Client: How does a binder cover a greasy patch while satisfying the charges and backbone groups around it? That is the problem at this site on bacterial purine nucleoside phosphorylase, and my starting point is an 84-residue minibinder.

Target sequence: MKKKIKVLISACLLGDNVKYSGGNNLTPELVTLLEKYNVKIVKICPECFAGLPIPRVPSEILGDKVFSKDGRDITEEFLKGAEISYIIAKKNKIDFVILKERSPSCGSSYIYDGSFSGKVIQGQGFTARKLNEENIVIFSEENLKEIEKYLEKLNKQ

Starting binder: NVADVDLSGYTNTPEHLREVMALIFKAIYILRTKNISEQEAADIFLFGATASMDFGDSEEFRKLYKEFLSAFDEAMARIRKAQQ

Co-folded model of the target and the binder:
Amino acid sequence: MKKKIKVLISACLLGDNVKYSGGNNLTPELVTLLEKYNVKIVKICPECFAGLPIPRVPSEILGDKVFSKDGRDITEEFLKGAEISYIIAKKNKIDFVILKERSPSCGSSYIYDGSFSGKVIQGQGFTARKLNEENIVIFSEENLKEIEKYLEKLNKQ
Amino acid sequence: NVADVDLSGYTNTPEHLREVMALIFKAIYILRTKNISEQEAADIFLFGATASMDFGDSEEFRKLYKEFLSAFDEAMARIRKAQQ
Repeated sequence: MKKKIKVLISACLLGDNVKYSGGNNLTPELVTLLEKYNVKIVKICPECFAGLPIPRVPSEILGDKVFSKDGRDITEEFLKGAEISYIIAKKNKIDFVILKERSPSCGSSYIYDGSFSGKVIQGQGFTARKLNEENIVIFSEENLKEIEKYLEKLNKQ
Repeated sequence: NVADVDLSGYTNTPEHLREVMALIFKAIYILRTKNISEQEAADIFLFGATASMDFGDSEEFRKLYKEFLSAFDEAMARIRKAQQ
């Protein structure tokens, strides 16, 4: 019997209305790819897990902290969301994760620079950092080719 | 058992909100009063975290959910101290 591949995914990429704006980041090509491999999906929203509202004021990372656009320090919330997301990943024994790029929680390779000006820098969101520290393989919605190659590798095992 | 409830059948309606909030209230009671394992606490926590994605637009839900997060932290502190 072939074991199902288990994937942890930022819920907004699957059409859940959990973005700071109350919208989503539905990525139809990703959905089609995941259906092709009949994966088990586990959804996360670290900012929801921390109890932050929908909608909410946008936030960006600055240094080792996270600030909302209205100036609140919400670092503790982001750390809690990351911890919760890791607990979920561990409990479900996930094979890899797909995280929303540029998010202060989920950015896998890129984040905004804390100036709320649209400037992108290299870096990871707080949940991505936690999962990376635990040696979990991380992709984003911008890595569809790499995700497919990885799914092919796992499917042959 | 609160951890066994399947939320996939729930939609963001007032009736479902009330049902889920009752379950979260029960989960808080268990986390604060019962001698549970780390795994049992994690299972209860997964239930609550899943609900936060579905009902996070309700201010009433978020107030209760913040209490749920506190109850989980208290339970984990107790469990980890007992393992020392």

Consultant: The target presents Ile84, Ile87 and Ile88 along a helix, flanked by Lys80 and Lys91, with Phe49 and a loop nearby. The binder meets them with its second and third helices. All the structures and binding effects I describe come from computer prediction, not laboratory measurement. Each step is compared with the parent sequence, meaning the best design so far.

Client: Is binding up, down or flat after p.Leu46Gln?

Consultant: Up, by a large predicted margin. Leu46, in the binder's second helix, rests against target Ile88. Glutamine keeps that contact, lies against target Lys91, and hydrogen bonds to both Lys91 and its neighbour Asn92. It probably suits this boundary because its methylene groups cover nonpolar surface while its amide reaches polar partners. The edit joins the parent sequence.

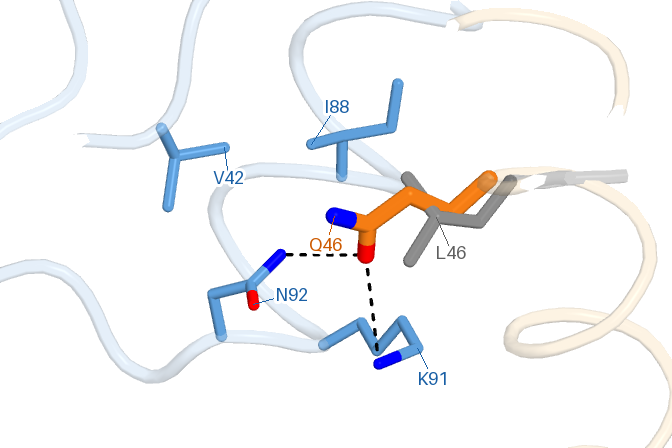
The p.Leu46Gln edit, with the old side chain in gray, the new one in orange, and target Val42, Ile88, Lys91 and Asn92 in blue. These views use one predicted model apiece and draw its polar contacts as dashes; some don't hold up in repeat predictions, and the text doesn't count them.

Client: How would you rate p.Asp57Ser?

Consultant: Neutral, most likely, by prediction. This binder loop residue only grazes target Ile54, whether it is aspartate or serine. Removing the charge seems to matter little with so slight a contact, and Asp57 stays.

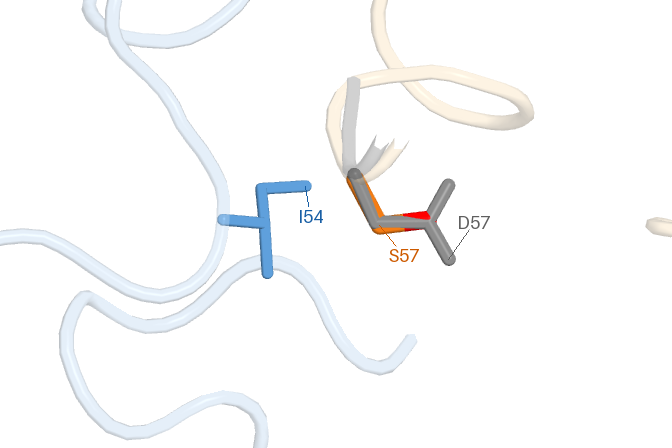
The p.Asp57Ser edit beside target Ile54.

Client: Is p.Asp54Ile likely to harm binding?

Consultant: No, it is predicted to help. Binder position 54, in the second helix, has no lasting contact with the target before or after, so the contacts don't explain the gain. An effect on the binder's own helix or its charge is possible, but that is conjecture. Ile54 is carried forward.

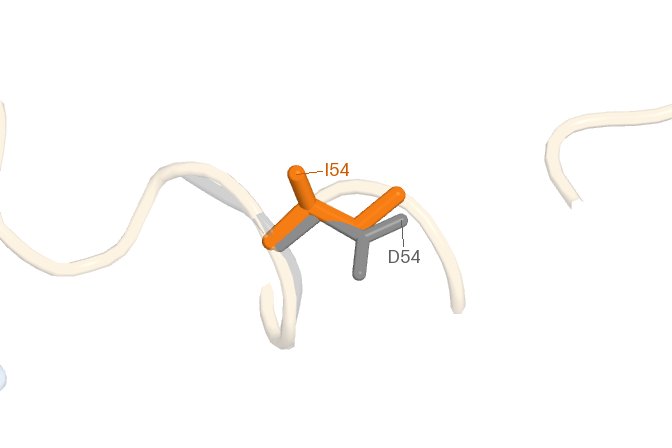
The p.Asp54Ile edit, with no target residue near enough to draw.

Client: If the next step were p.Asp57Val, would binding suffer?

Consultant: No, it is expected to hold steady. Valine in the binder's loop settles against target Ile54, which aspartate only brushes. Pairing nonpolar side chains is chemically reasonable, but the added contact brings no clear advantage, so the parent sequence keeps Asp57.

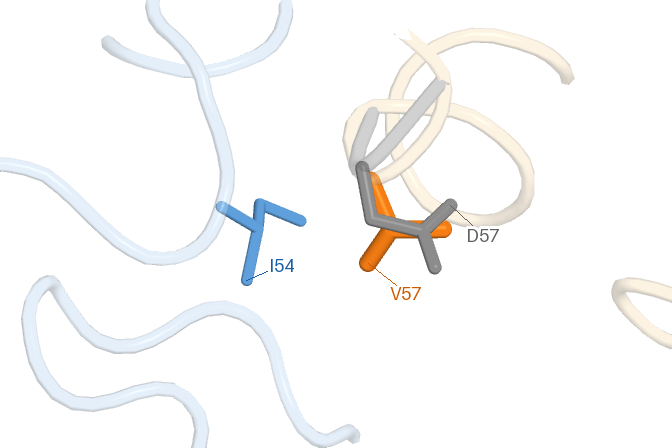
The p.Asp57Val edit beside target Ile54.

Client: What does p.Lys66Ala do to binding?

Consultant: Nothing notable in the prediction. Lys66, in the binder's third helix, skims target Gly51, and alanine has no consistent partner. There is apparently little to lose by shortening this side chain. The edit is not kept.

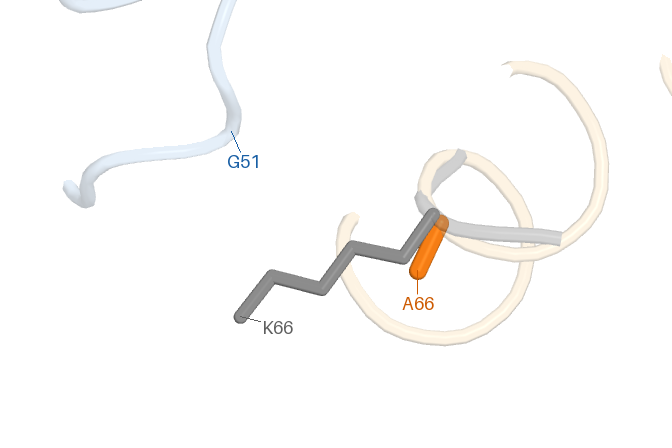
The p.Lys66Ala edit near target Gly51.

Client: And after p.Phe45Leu: up, down or flat?

Consultant: Up, as modelled. In the binder's second helix, both phenylalanine and leucine sit against target Ile84 and Ile87. The new contacts appear in the third helix, where binder Lys66 now meets target Gly51 and binder Leu69 meets target Ile84. The smaller leucine may let that helix settle closer while still covering the isoleucines. Leu45 enters the parent sequence.

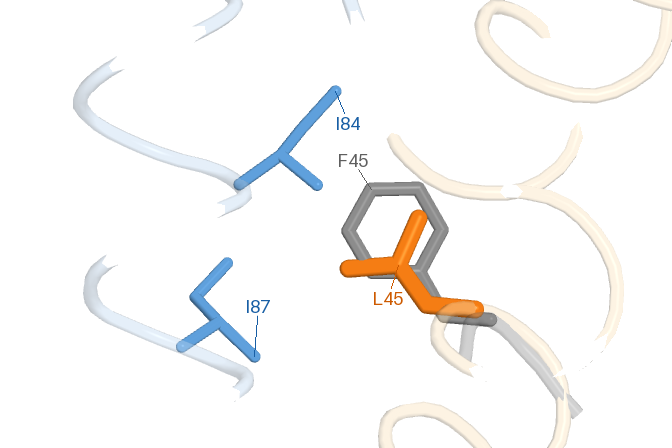
The p.Phe45Leu edit with target Ile84 and Ile87.

Client: How does p.Asp57Ser rate on this updated parent sequence?

Consultant: Most likely neutral for predicted binding. Either side chain still makes only glancing contact with target Ile54, so the intervening edits seem not to have given this loop position a larger role. Asp57 remains.

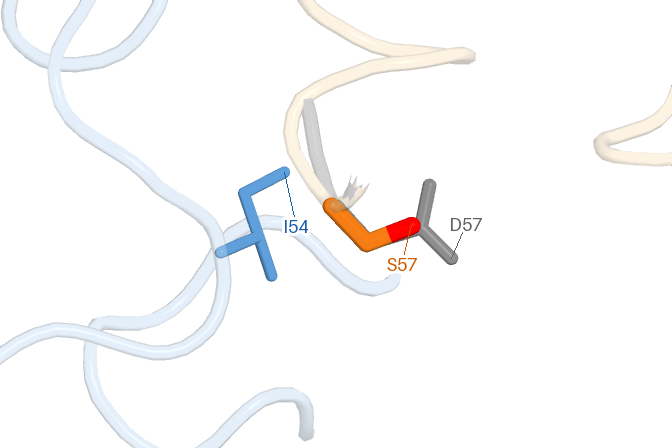
The p.Asp57Ser edit, shown with target Ile54.

Client: Is p.Ala49Leu likely to be harmful?

Consultant: Yes, the computed binding is weaker. Ala49, in the binder's second helix, tucks against target Phe49. Leucine reaches target Ile84 and Ile88 as well, but binder Leu45 loses Ile84, and binder Ser52 loses both its packing against target Cys48 and its hydrogen bond to that residue's backbone. I infer that the extra bulk displaces its neighbours, costing more than it adds. Ala49 stays.

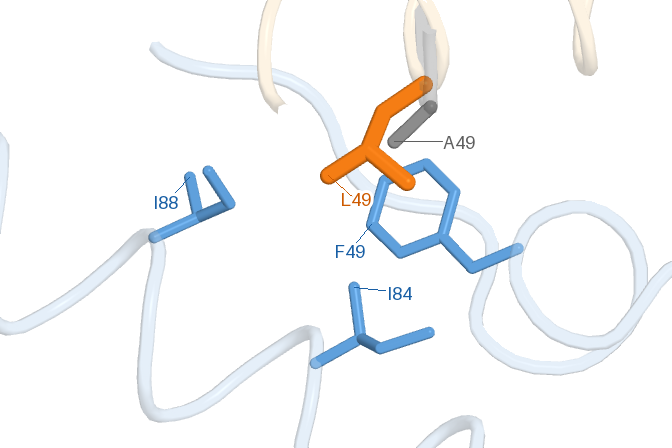
The p.Ala49Leu edit among target Phe49, Ile84 and Ile88.

Client: Would binding suffer with p.Tyr65Phe?

Consultant: No, the prediction has it holding steady. Tyr65, in the binder's third helix, lays its ring against target Phe49 and Gly51 and hydrogen bonds to the Phe49 backbone. Phenylalanine lacks the hydroxyl and loses that bond, but keeps the ring contacts. The ring may therefore do most of the work, perhaps because the hydrogen bond only repays the cost of taking the hydroxyl out of water. Tyr65 is retained.

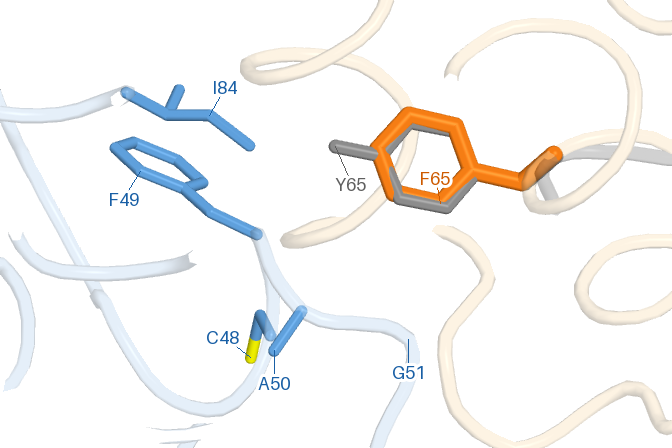
The p.Tyr65Phe edit with target Cys48, Phe49, Ala50, Gly51 and Ile84.

Client: What is the effect of p.Lys66Gln?

Consultant: Modelled binding hardly moves. Binder Lys66 leans on target Gly51 in this parent sequence, whereas glutamine hydrogen bonds to the backbone of target Ala50. That looks like an even trade, and the lysine stays.

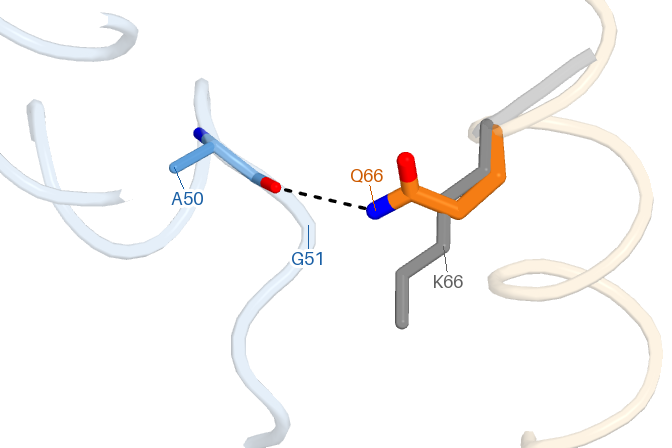
The p.Lys66Gln edit beside target Ala50 and Gly51.

Client: Up, down or flat for p.Asn35Pro?

Consultant: Flat, as computed. Position 35 lies in a binder loop, and neither residue holds a contact with the target. Proline restricts the backbone, but any stiffening here shows no benefit. The parent sequence is unchanged.

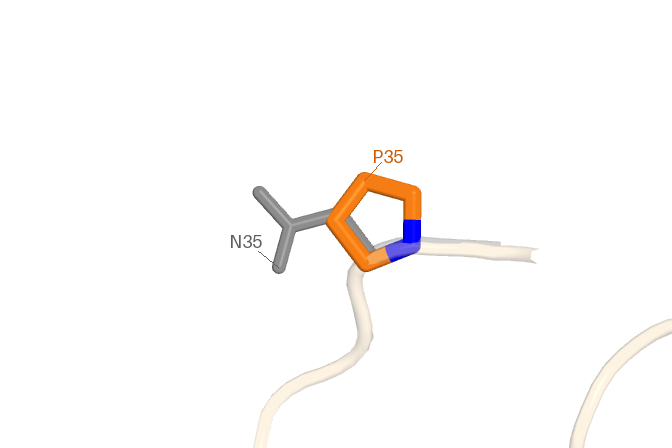
The p.Asn35Pro edit, with no target residue close enough to show.

Client: How would you rate p.Ala42Thr as a step?

Consultant: Probably neutral, going by the prediction. Ala42, in the binder's second helix, touches target Lys91, while threonine touches target Ile87 instead. The slightly larger, branched side chain seems to fit by exchanging partners, with no net gain. Ala42 is kept.

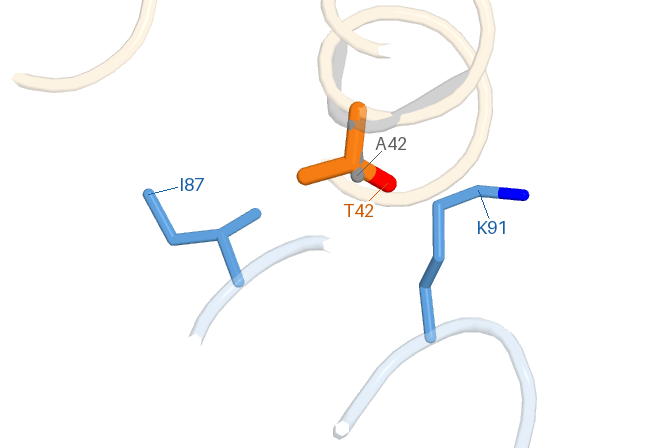
The p.Ala42Thr edit with target Ile87 and Lys91.

Client: Is p.Asp73Glu likely to hurt?

Consultant: No, it is predicted to be neutral. Asp73, in the binder's third helix, forms a salt bridge with target Lys80. Glutamate carries the same charge on a longer arm, yet finds no stable partner. That bridge may be worth little, as is common for ion pairs exposed to water. Asp73 stays.

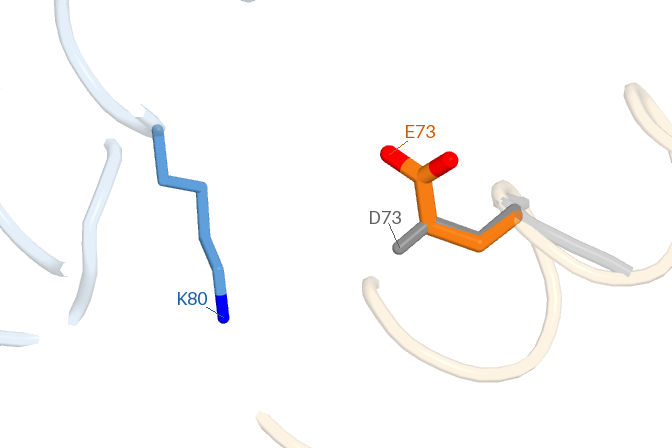
The p.Asp73Glu edit near target Lys80.

Client: If p.Asp43Gln were made, would binding suffer?

Consultant: Yes, predicted binding would suffer greatly. Asp43, in the binder's second helix, lies against target Lys91 and forms a salt bridge with it. With neutral glutamine the binder sits differently on the target, and Gln43 instead hydrogen bonds to the backbone of target Phe49 and touches target Ala50. The charge pair plausibly helps set the binder's orientation, though with the whole arrangement shifted, the loss can't be assigned to that interaction alone. The parent sequence keeps Asp43.

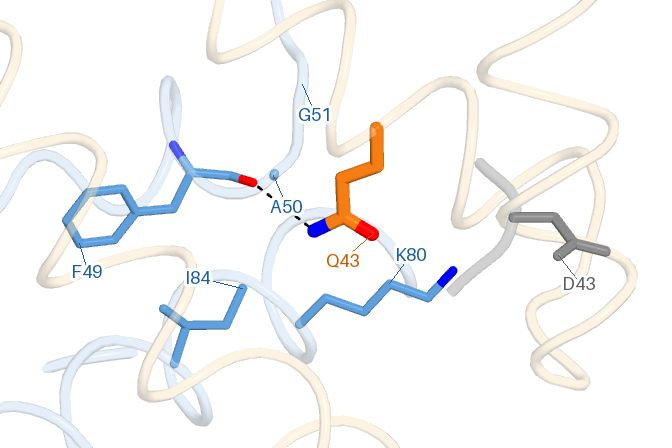
The p.Asp43Gln edit, with the old binder overlaid on the new pose, near target Phe49, Ala50, Gly51, Lys80 and Ile84.

Client: What does p.Gln39Glu do?

Consultant: Nothing notable; binding is expected to stay level. Gln39, in the binder's second helix, is at the fringe of target Lys91. Glutamate could in principle pair with that lysine, but it makes no sustained contact. A nearby opposite charge doesn't guarantee a salt bridge, and the edit is left out.

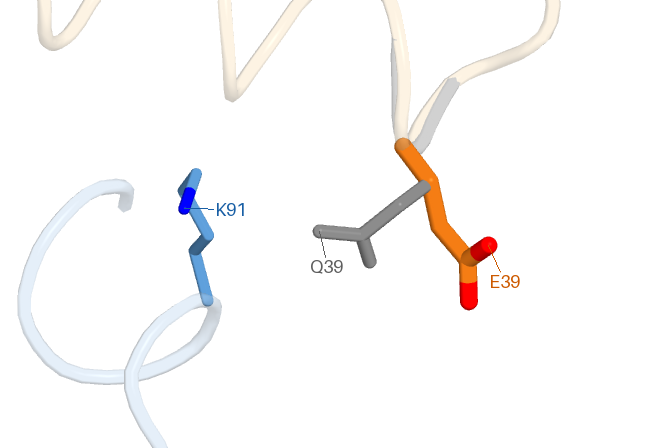
The p.Gln39Glu edit near target Lys91.

Client: Does p.Arg18Lys send binding up or down, or leave it flat?

Consultant: The prediction is flat. Neither residue engages the target from this spot in the binder's first helix, and the positive charge is preserved, which probably explains the indifference. Arg18 remains.

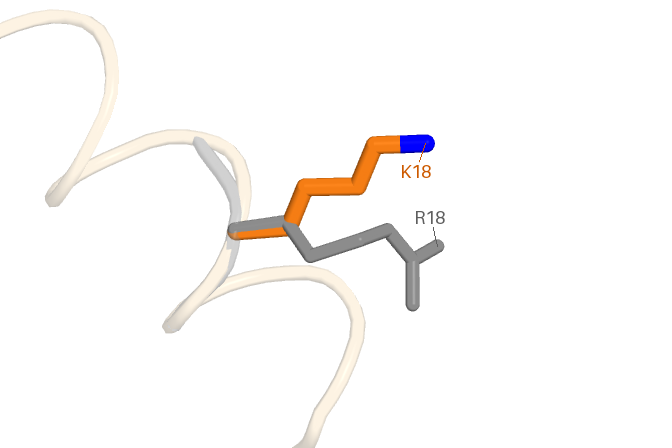
The p.Arg18Lys edit, with no target residue within drawing range.

Client: How do you rate p.Arg62Gln?

Consultant: Neutral, most likely, as modelled. Arg62, in the binder's third helix, rests on target Pro53, while glutamine only skims target Gly51, Leu52 and Pro53. Binder Lys66 also loses target Gly51, and binder Leu69 loses target Ile84. Those are the contacts that appear with p.Phe45Leu, so losing them at no clear cost cautions against crediting them for that gain. Arg62 stays.

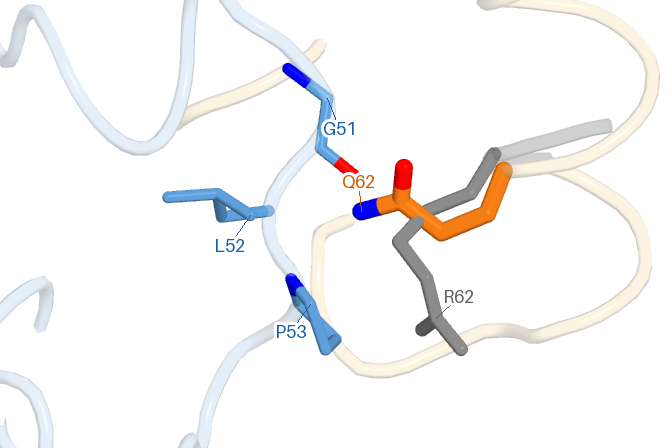
The p.Arg62Gln edit beside target Gly51, Leu52 and Pro53.

Client: Which design ranks best overall?

Consultant: The one combining p.Leu46Gln, p.Asp54Ile and p.Phe45Leu. It is predicted to bind far better than the start, and its interface is modelled with confidence.

Final binder: NVADVDLSGYTNTPEHLREVMALIFKAIYILRTKNISEQEAADILQFGATASMIFGDSEEFRKLYKEFLSAFDEAMARIRKAQQ

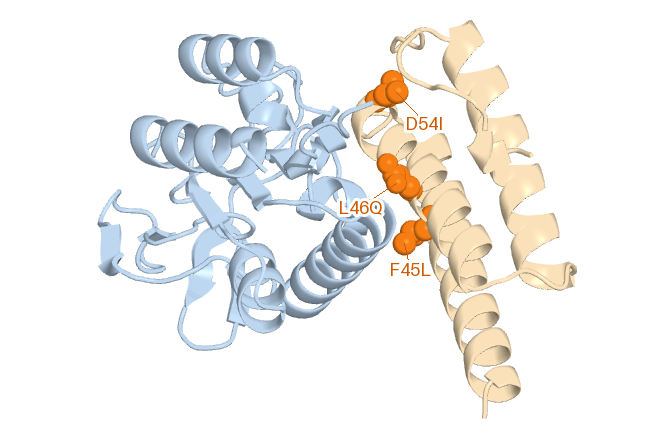
The whole final complex, with the target in pale blue, the binder in pale orange, and side chains that differ from the start as orange spheres.

Client: So what does this target want from a binder?

Consultant: The predictions favor a second helix that is polar opposite target Lys91 and Asn92 and compactly nonpolar opposite the greasy patch. On the binder, that means a negative charge at 43 and glutamine at 46 for the polar edge, leucine over phenylalanine at 45 for the isoleucines, and a small residue at 49 against target Phe49. Isoleucine is also preferred to aspartate at binder position 54, for unclear reasons.

Around these, binder Met53 spreads across a surface including target Ile44, Cys45 and Phe49, and binder Phe72 covers target Ile87. Binder Ser52 and Gly56 hydrogen bond to the backbones of target Cys48 and Ile54, respectively. No step varies these binder residues, so their importance rests on contacts alone. At binder position 65, tyrosine and phenylalanine serve about equally.

The substitutions at binder positions 18, 35, 39, 42, 57, 62, 66 and 73 make little computed difference, even where contacts come or go. What the predictions advise against is crowding binder position 49 or giving up the charge that Asp43 offers target Lys91.